The starting design was a 122-residue nanobody modelled against an SMI1/KNR4 family protein from Streptomyces. Every structure and binding outcome here was computed, not measured.

Target sequence: MTIDHVQDVISMLGPPQGAHADPEAWRTLEDRLGLRLPDSFKALTDMYAPVQLNEHLFLEHPATARWNLGASMDSTIAAFRRSRSAEREGHLFGGPDGLVPLLGTDRGEYLFFASGATSGGERLVASNGDEPVLYDYRVDFAEWLHRYLIGEPMFGPGSEAFYEGPVVLESMSLKEGDEVRVWYGPDRGM

Starting nanobody: QVQLVESGGGSVQAGGSLRLSCAASGSTSRINLMGWYRQAPGKQRELVAAISRRGRTEYADFVKGRFTISRDNAKNTVYLQMNSLKPEDTAVYYCKANAPLNEGSFAFYAYWGQGTQVTVSS

Residues are numbered sequentially along each chain, not by an antibody scheme. The nanobody leaned mainly on CDR3, its third binding loop. Its Phe106 sat in a pocket between target strands and a helix, lined by Phe58, Leu69, Leu102, Leu103 and Tyr110, while its Phe108 lay against target Phe58 and Asp106. Salt bridges surrounded this core, joining binder Arg54, Arg56, Lys96 and Glu103 to target Glu170, Asp106, Asp130 and Arg66, respectively.

Each design was built on the best one so far, called the reference, and compared with it.

## Design 1: Leu33Ile, Ser105Arg, Phe108Trp

With Leu33Ile, Ser105Arg and Phe108Trp, the nanobody was predicted to hold the target more weakly. In the reference, Leu33 in CDR1 rested on target Asp106 and Arg107, Ser105 grazed target Glu60, Trp67 and Ser72, and Phe108 formed part of the core. The mutant could not be placed reliably, so its contacts were unknown. Larger side chains on either side of binder Phe106 may have crowded the site, but no single mutation could be blamed.

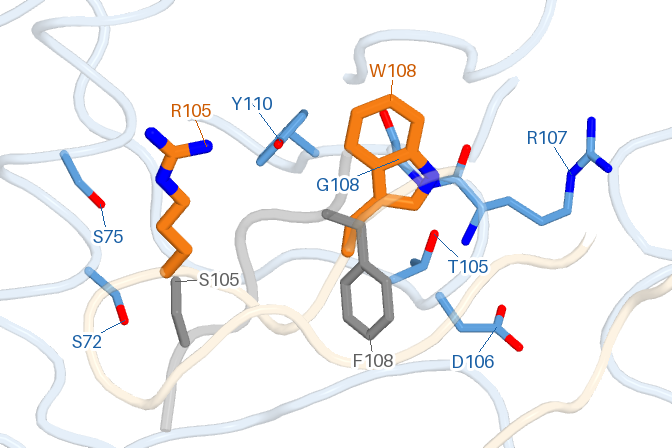
Phe108Trp and Ser105Arg near target Ser72, Ser75, Asp106 and Tyr110, with old side chains gray, new ones orange and target residues blue. These views use one predicted model apiece and draw its polar contacts as dashes; the discussion ignores those that don't recur across predictions.

## Design 2: Phe106Arg

Phe106Arg seemed to hurt predicted binding. The phenylalanine had filled the target's largely nonpolar pocket, with its backbone hydrogen-bonded to target Glu60 and Ser72. No trustworthy pose emerged for the arginine. Burying a charge means stripping away its water, a cost that this pocket probably could not repay.

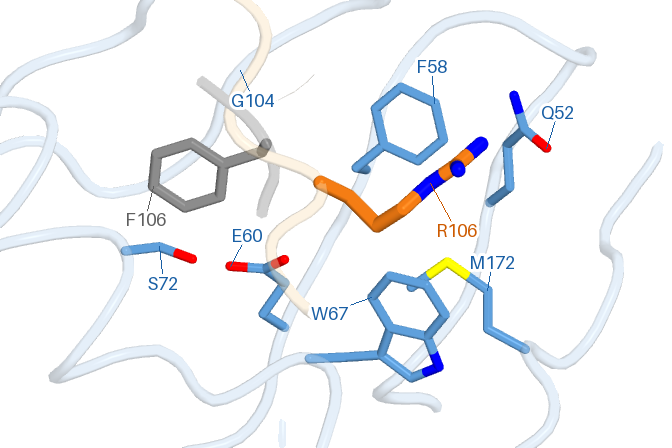
Phe106Arg with target Phe58, Glu60, Trp67 and Ser72.

## Design 3: Arg56Lys, Phe108Leu

The pair Arg56Lys and Phe108Leu underperformed the reference in the prediction. Arg56, in CDR2, had paired with target Asp106, and Phe108 had packed against that same residue and target Phe58. Both mutations look conservative, yet lysine offers fewer hydrogen bonds than arginine and leucine lacks a flat ring. Either difference might have mattered, but the pose was too uncertain to say.

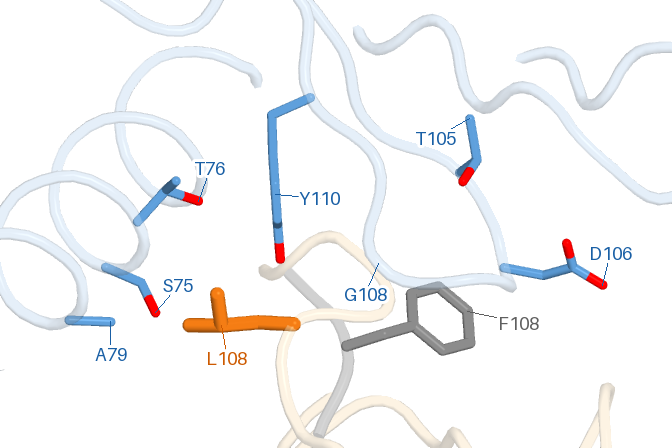
Phe108Leu with target Ser75, Thr105, Asp106 and Tyr110.

## Design 4: Ser52Leu, Gly104Asp

For Ser52Leu with Gly104Asp, the forecast was little change in binding. Binder position 52 only brushed the target with either side chain. In CDR3, Asp104 went beyond glycine's glancing contacts, packing on the target loop at Arg66 and Trp67 and forming a salt bridge with Arg66. Binder Asn32 also gained a hydrogen bond to target Asp106, but binder Phe106 lost touch with target Tyr110. Gains and losses may have cancelled, and the starting design remained the reference.

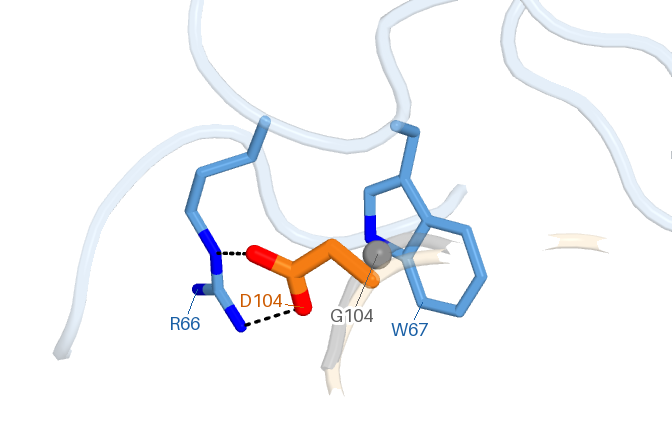
Gly104Asp with target Arg66 and Trp67.

## Design 5: Leu33Ala

In the presence of Leu33Ala, predicted binding was greatly enhanced. Alanine still touched target Asp106 and Arg107, as leucine had. The gains appeared nearby, where binder Ala50 now packed on Arg107 and binder Lys96 hydrogen-bonded to its backbone. Leucine had probably been too bulky, keeping this target loop from settling against the nanobody. Leu33Ala was carried forward in the new reference.

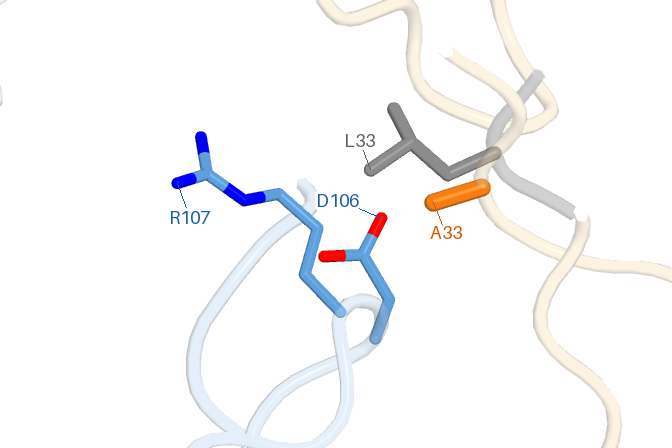
Leu33Ala with target Asp106 and Arg107.

## Design 6: Ser52Asp, Asn102Leu, Gly104Ala

Adopting Ser52Asp, Asn102Leu and Gly104Ala gave a much weaker modelled hold on the target. In the current reference, Ser52 hydrogen-bonded to target Glu55, whereas Asp52 sat near the like charge of target Asp106. The other mutations added contacts: Leu102 packed on the target helix at Ala71 and Ser75, and Ala104 on target Arg66 and Trp67, with a backbone hydrogen bond to the latter.

However, binder Ala33 lost target Asp106, Ala50 lost target Arg107, and Phe106 lost its backbone bond to target Ser72. Charge repulsion was a plausible cause, though Ser52Asp was not tested alone.

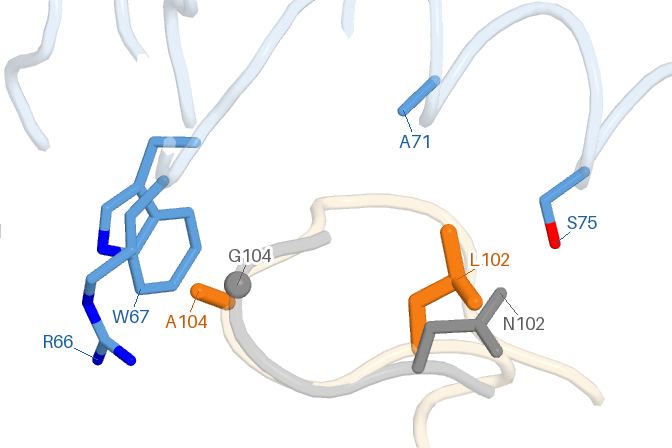
Gly104Ala and Asn102Leu with target Arg66, Trp67, Ala71 and Ser75.

## Design 7: Asn32Glu, Asn98Pro

Asn32Glu together with Asn98Pro appeared to harm computed binding. Asn32 in CDR1 had scarcely reached target Asp106, while Glu32 packed against it. Pro98 in CDR3 rested on target Arg107, as the asparagine had, and binder Glu58 gained contact there too. These contacts did not explain the decline. An acid beside an acid could have been unfavorable, as could proline's restriction of the loop backbone.

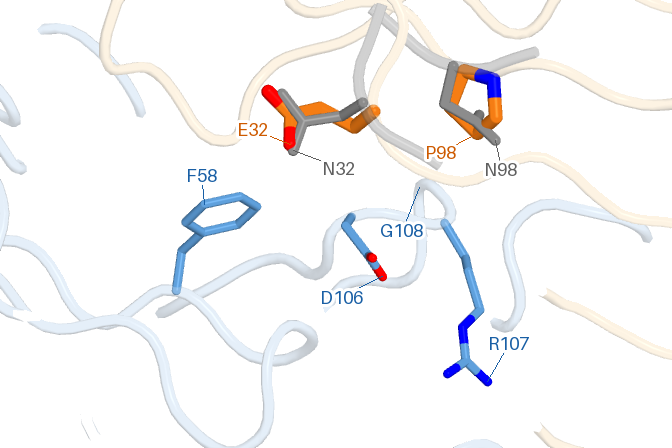
Asn98Pro and Asn32Glu with target Phe58, Asp106, Arg107 and Gly108.

## Design 8: Arg54Asn, Gly104Ile

Set against the reference, Arg54Asn with Gly104Ile fell far behind in predicted binding. Arg54 had packed on target Glu55 and formed a salt bridge with target Glu170, while binder Gly104 lay lightly beside target Trp67. The mutant yielded no dependable pose. Isoleucine branches close to the backbone and may have fitted poorly where glycine had been, but its effect could not be separated from that of Arg54Asn.

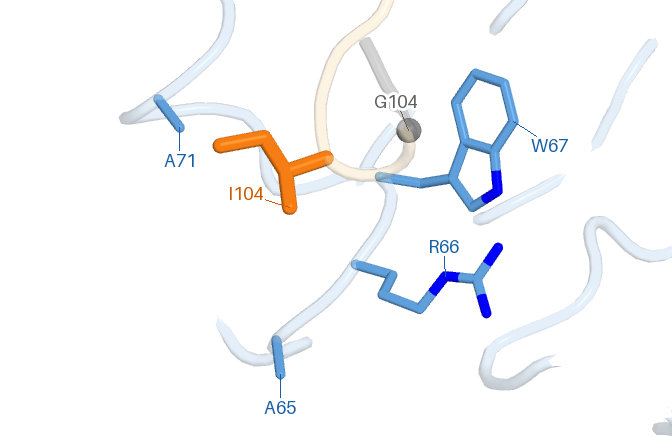
Gly104Ile with target Ala65, Arg66, Trp67 and Ala71.

## Design 9: Arg56Asn, Phe106Tyr

The prediction for Arg56Asn and Phe106Tyr was much worse binding. Arg56 had by now come to lie across target Asn54, Glu55 and Tyr163, and the shorter asparagine traded that packing for a hydrogen bond to Glu55. Tyr106 stayed in the pocket and hydrogen-bonded to the backbone of target Pro101, but lost packing on target Leu69 and Leu102 and the backbone bond to Ser72. Its hydroxyl may have shifted the ring out of a snug fit, although either mutation could have contributed.

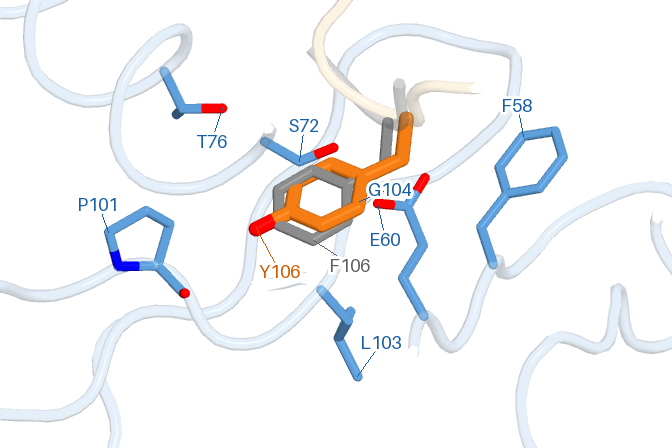
Phe106Tyr with target Phe58, Glu60, Ser72, Pro101 and Leu103.

## Design 10: Phe106Met

With Phe106Met, modelled binding was diminished. Methionine kept the backbone hydrogen bonds to target Glu60 and Ser72, but packed only on Phe58 and Glu60, leaving Leu69, Tyr110 and the strand from Pro101 to Gly104 untouched. This lone mutation suggested that being hydrophobic was not enough, and that the pocket favored the breadth and shape of a phenyl ring.

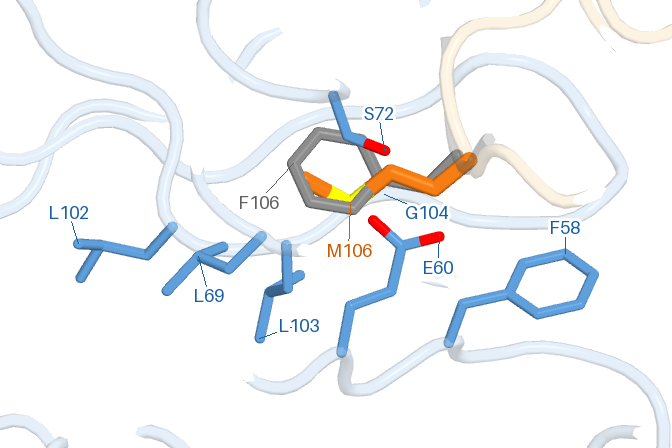
Phe106Met with target Phe58, Glu60, Leu69, Leu102 and Leu103.

## Design 11: Arg53Lys, Arg54Ser

Given Arg53Lys and Arg54Ser, the nanobody was expected to hold the target more tightly. Both CDR2 arginines had formed salt bridges with target Glu170, and both bridges disappeared. Lys53 made no lasting contact, while Ser54 hydrogen-bonded to target Glu55. Binder Ser52 gained packing on target Tyr163, although Arg56 came near the like charge of target Arg188 and Ser105 lost a hydrogen bond to target Ser72.

Exposed salt bridges often contribute little because water competes for the charges, so a closer fit of CDR2 may have been worth more. Both mutations entered the reference.

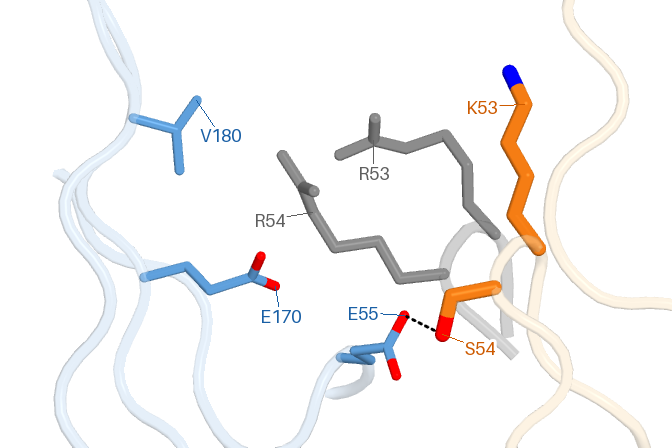
Arg54Ser and Arg53Lys with target Glu55, Glu170 and Val180.

## Design 12: Arg56Leu, Glu58Val

Arg56Leu with Glu58Val seemed not to matter for predicted binding. Leu56 preserved the arginine's packing on target Glu55 and Tyr163, and Val58 replaced the glutamate against Tyr163. Leucine gave up hydrogen bonds to the backbone of target Glu164 and Pro166, but also removed the positive charge near target Arg188. These effects may have balanced, or packing may simply have mattered more than charge here. Neither mutation was kept.

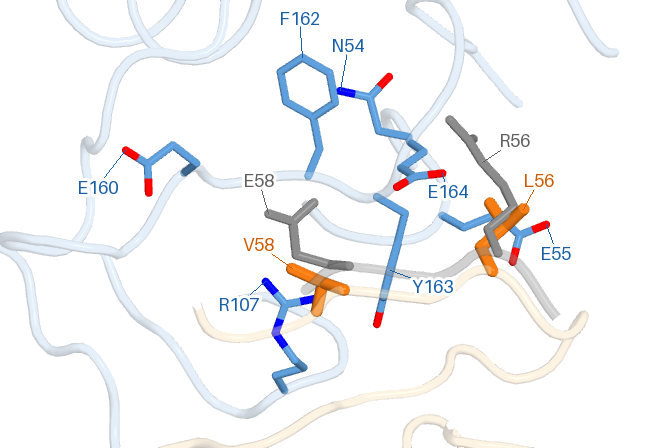
Arg56Leu and Glu58Val with target Glu55, Phe162, Tyr163 and Glu164.

## Design 13: Phe108Asp

Phe108Asp trailed the reference by a wide margin in computed binding. The backbone hydrogen bond to target Tyr110 survived, but the packing on target Phe58, Thr105 and Asp106 vanished. Because this mutation stood alone, it pointed to the side chain as important. Aspartate was probably too small to cover that surface, and its charge was ill suited to an aromatic and an acidic neighbor.

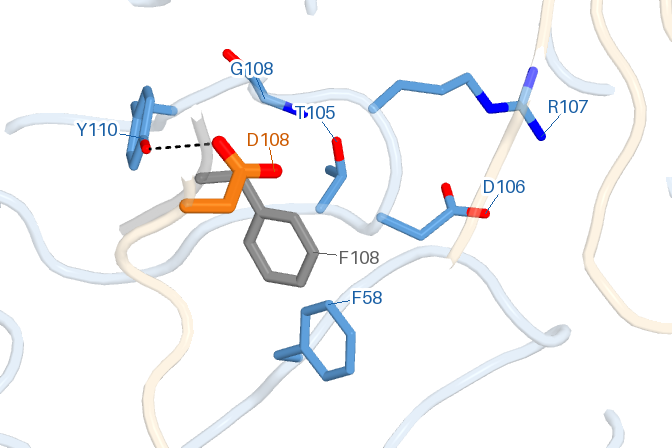
Phe108Asp with target Phe58, Thr105, Asp106 and Tyr110.

## Design 14: Phe106Val, Phe108Val

Phe106Val plus Phe108Val came out as likely to bind far worse. Val106 touched only target Phe58, Glu60 and Trp67 and lost the backbone bond to Ser72. Val108 retained its backbone bond to target Tyr110 but none of the ring's packing. Binder Gly104 and Ser105 picked up hydrogen bonds, while Ser52 lost packing on target Glu55 and Glu103 lost its salt bridge to target Arg66. The valines were presumably too short to replace the rings, and new polar contacts did not compensate.

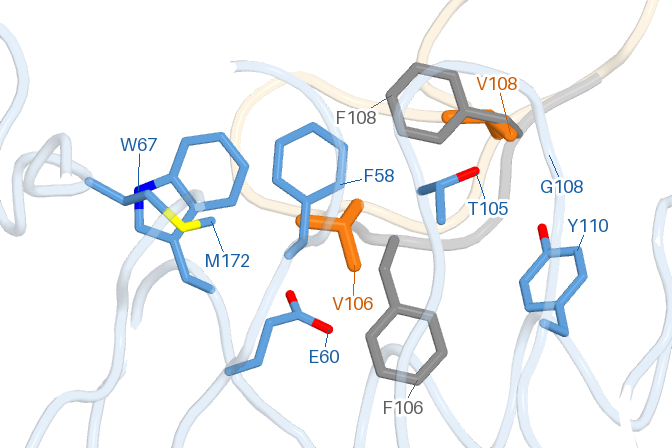
Phe106Val and Phe108Val with target Phe58, Glu60, Trp67 and Tyr110.

## Design 15: Ser105Gly

In the presence of Ser105Gly, predicted binding weakened. Serine had only skimmed target Glu60, Trp67, Ser72 and Ser75, and glycine kept all but the Ser75 contact. Binder Glu103 also lost its salt bridge with target Arg66. With so little direct contact at stake, one reasonable inference was that glycine loosened the stretch of CDR3 that positions Phe106.

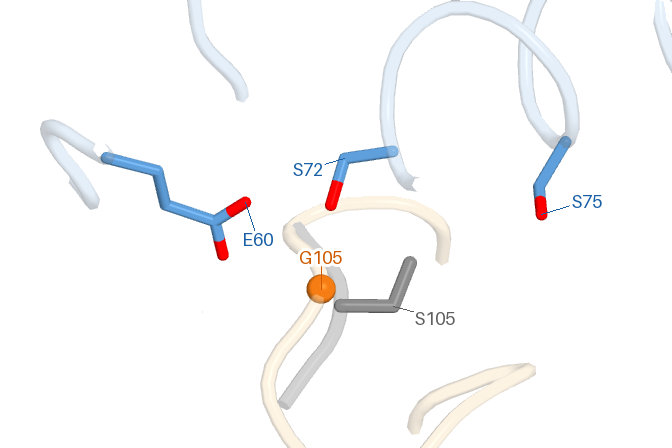
Ser105Gly with target Glu60, Ser72 and Ser75.

## Design 16: Glu58Ser, Asn102Glu, Gly104Tyr

With Glu58Ser, Asn102Glu and Gly104Tyr, the modelled grip on the target tightened. Binder position 58 moved its contact from target Tyr163 to Phe162, which also gained packing from binder Leu47 and Ala50. The smaller serine may have made room for that ring. Glu102 turned a faint contact with target Ser75 into a hydrogen bond. Tyr104 packed on target Arg66 and Trp67, hydrogen-bonding to the former and, backbone to backbone, to the latter.

Binder Ser105 regained its bond to target Ser72, while Glu103 lost its salt bridge and Phe108 lost target Thr105. Asp104 and Ala104 had reached the same target loop without a predicted gain, so Tyr104 could not take sole credit. All three mutations were kept.

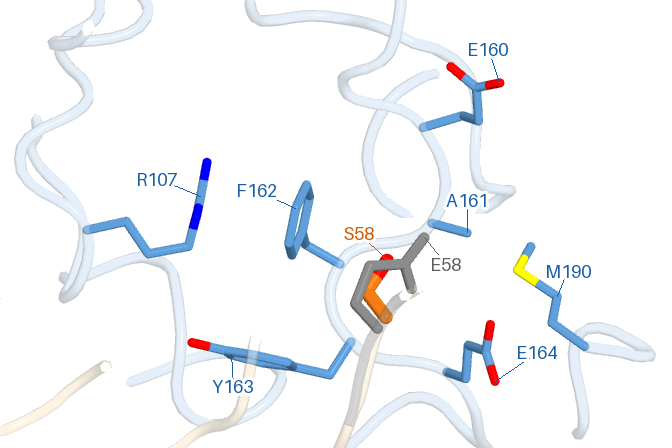
Glu58Ser with target Arg107, Glu160, Phe162 and Tyr163.

## The overall best design

Design 16 was the best, with a confidently modelled interface and far better predicted binding than the start. It carried Leu33Ala, Arg53Lys, Arg54Ser, Glu58Ser, Asn102Glu and Gly104Tyr.

Final nanobody: QVQLVESGGGSVQAGGSLRLSCAASGSTSRINAMGWYRQAPGKQRELVAAISKSGRTSYADFVKGRFTISRDNAKNTVYLQMNSLKPEDTAVYYCKANAPLEEYSFAFYAYWGQGTQVTVSS

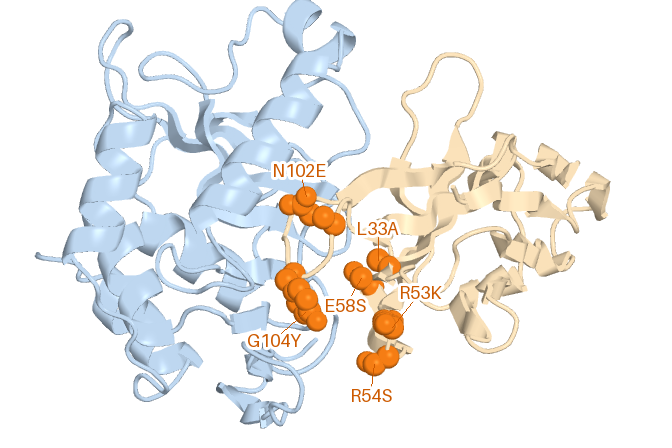
The whole final complex, with the target pale blue, the binder pale orange and the side chains that differ from the start as orange spheres.

## What this target wants from a binder

Above all, the predictions favored phenylalanine at binder positions 106 and 108, the first filling the pocket and the second covering target Phe58 and Asp106. Every design that replaced either fared worse. They also favored a small side chain at binder position 33, beside target Asp106 and Arg107, and serine over glycine at 105. In the final model, binder Tyr37 and Lys96 supported this core by engaging target Arg107 and Asp130.

Support for the rim came from grouped mutations and was less certain. It favored small polar residues at binder positions 52, 54 and 58, facing target Glu55, Phe162 and Tyr163, and a side chain long enough to pack at 56. Glu102 and Tyr104 suited the target's Ser75 and its Arg66–Trp67 loop, while the salt bridges to target Glu170 appeared dispensable.

The predictions argued against charged or smaller replacements for the core rings, bulk at position 33 and, more tentatively, acidic side chains close to target Asp106.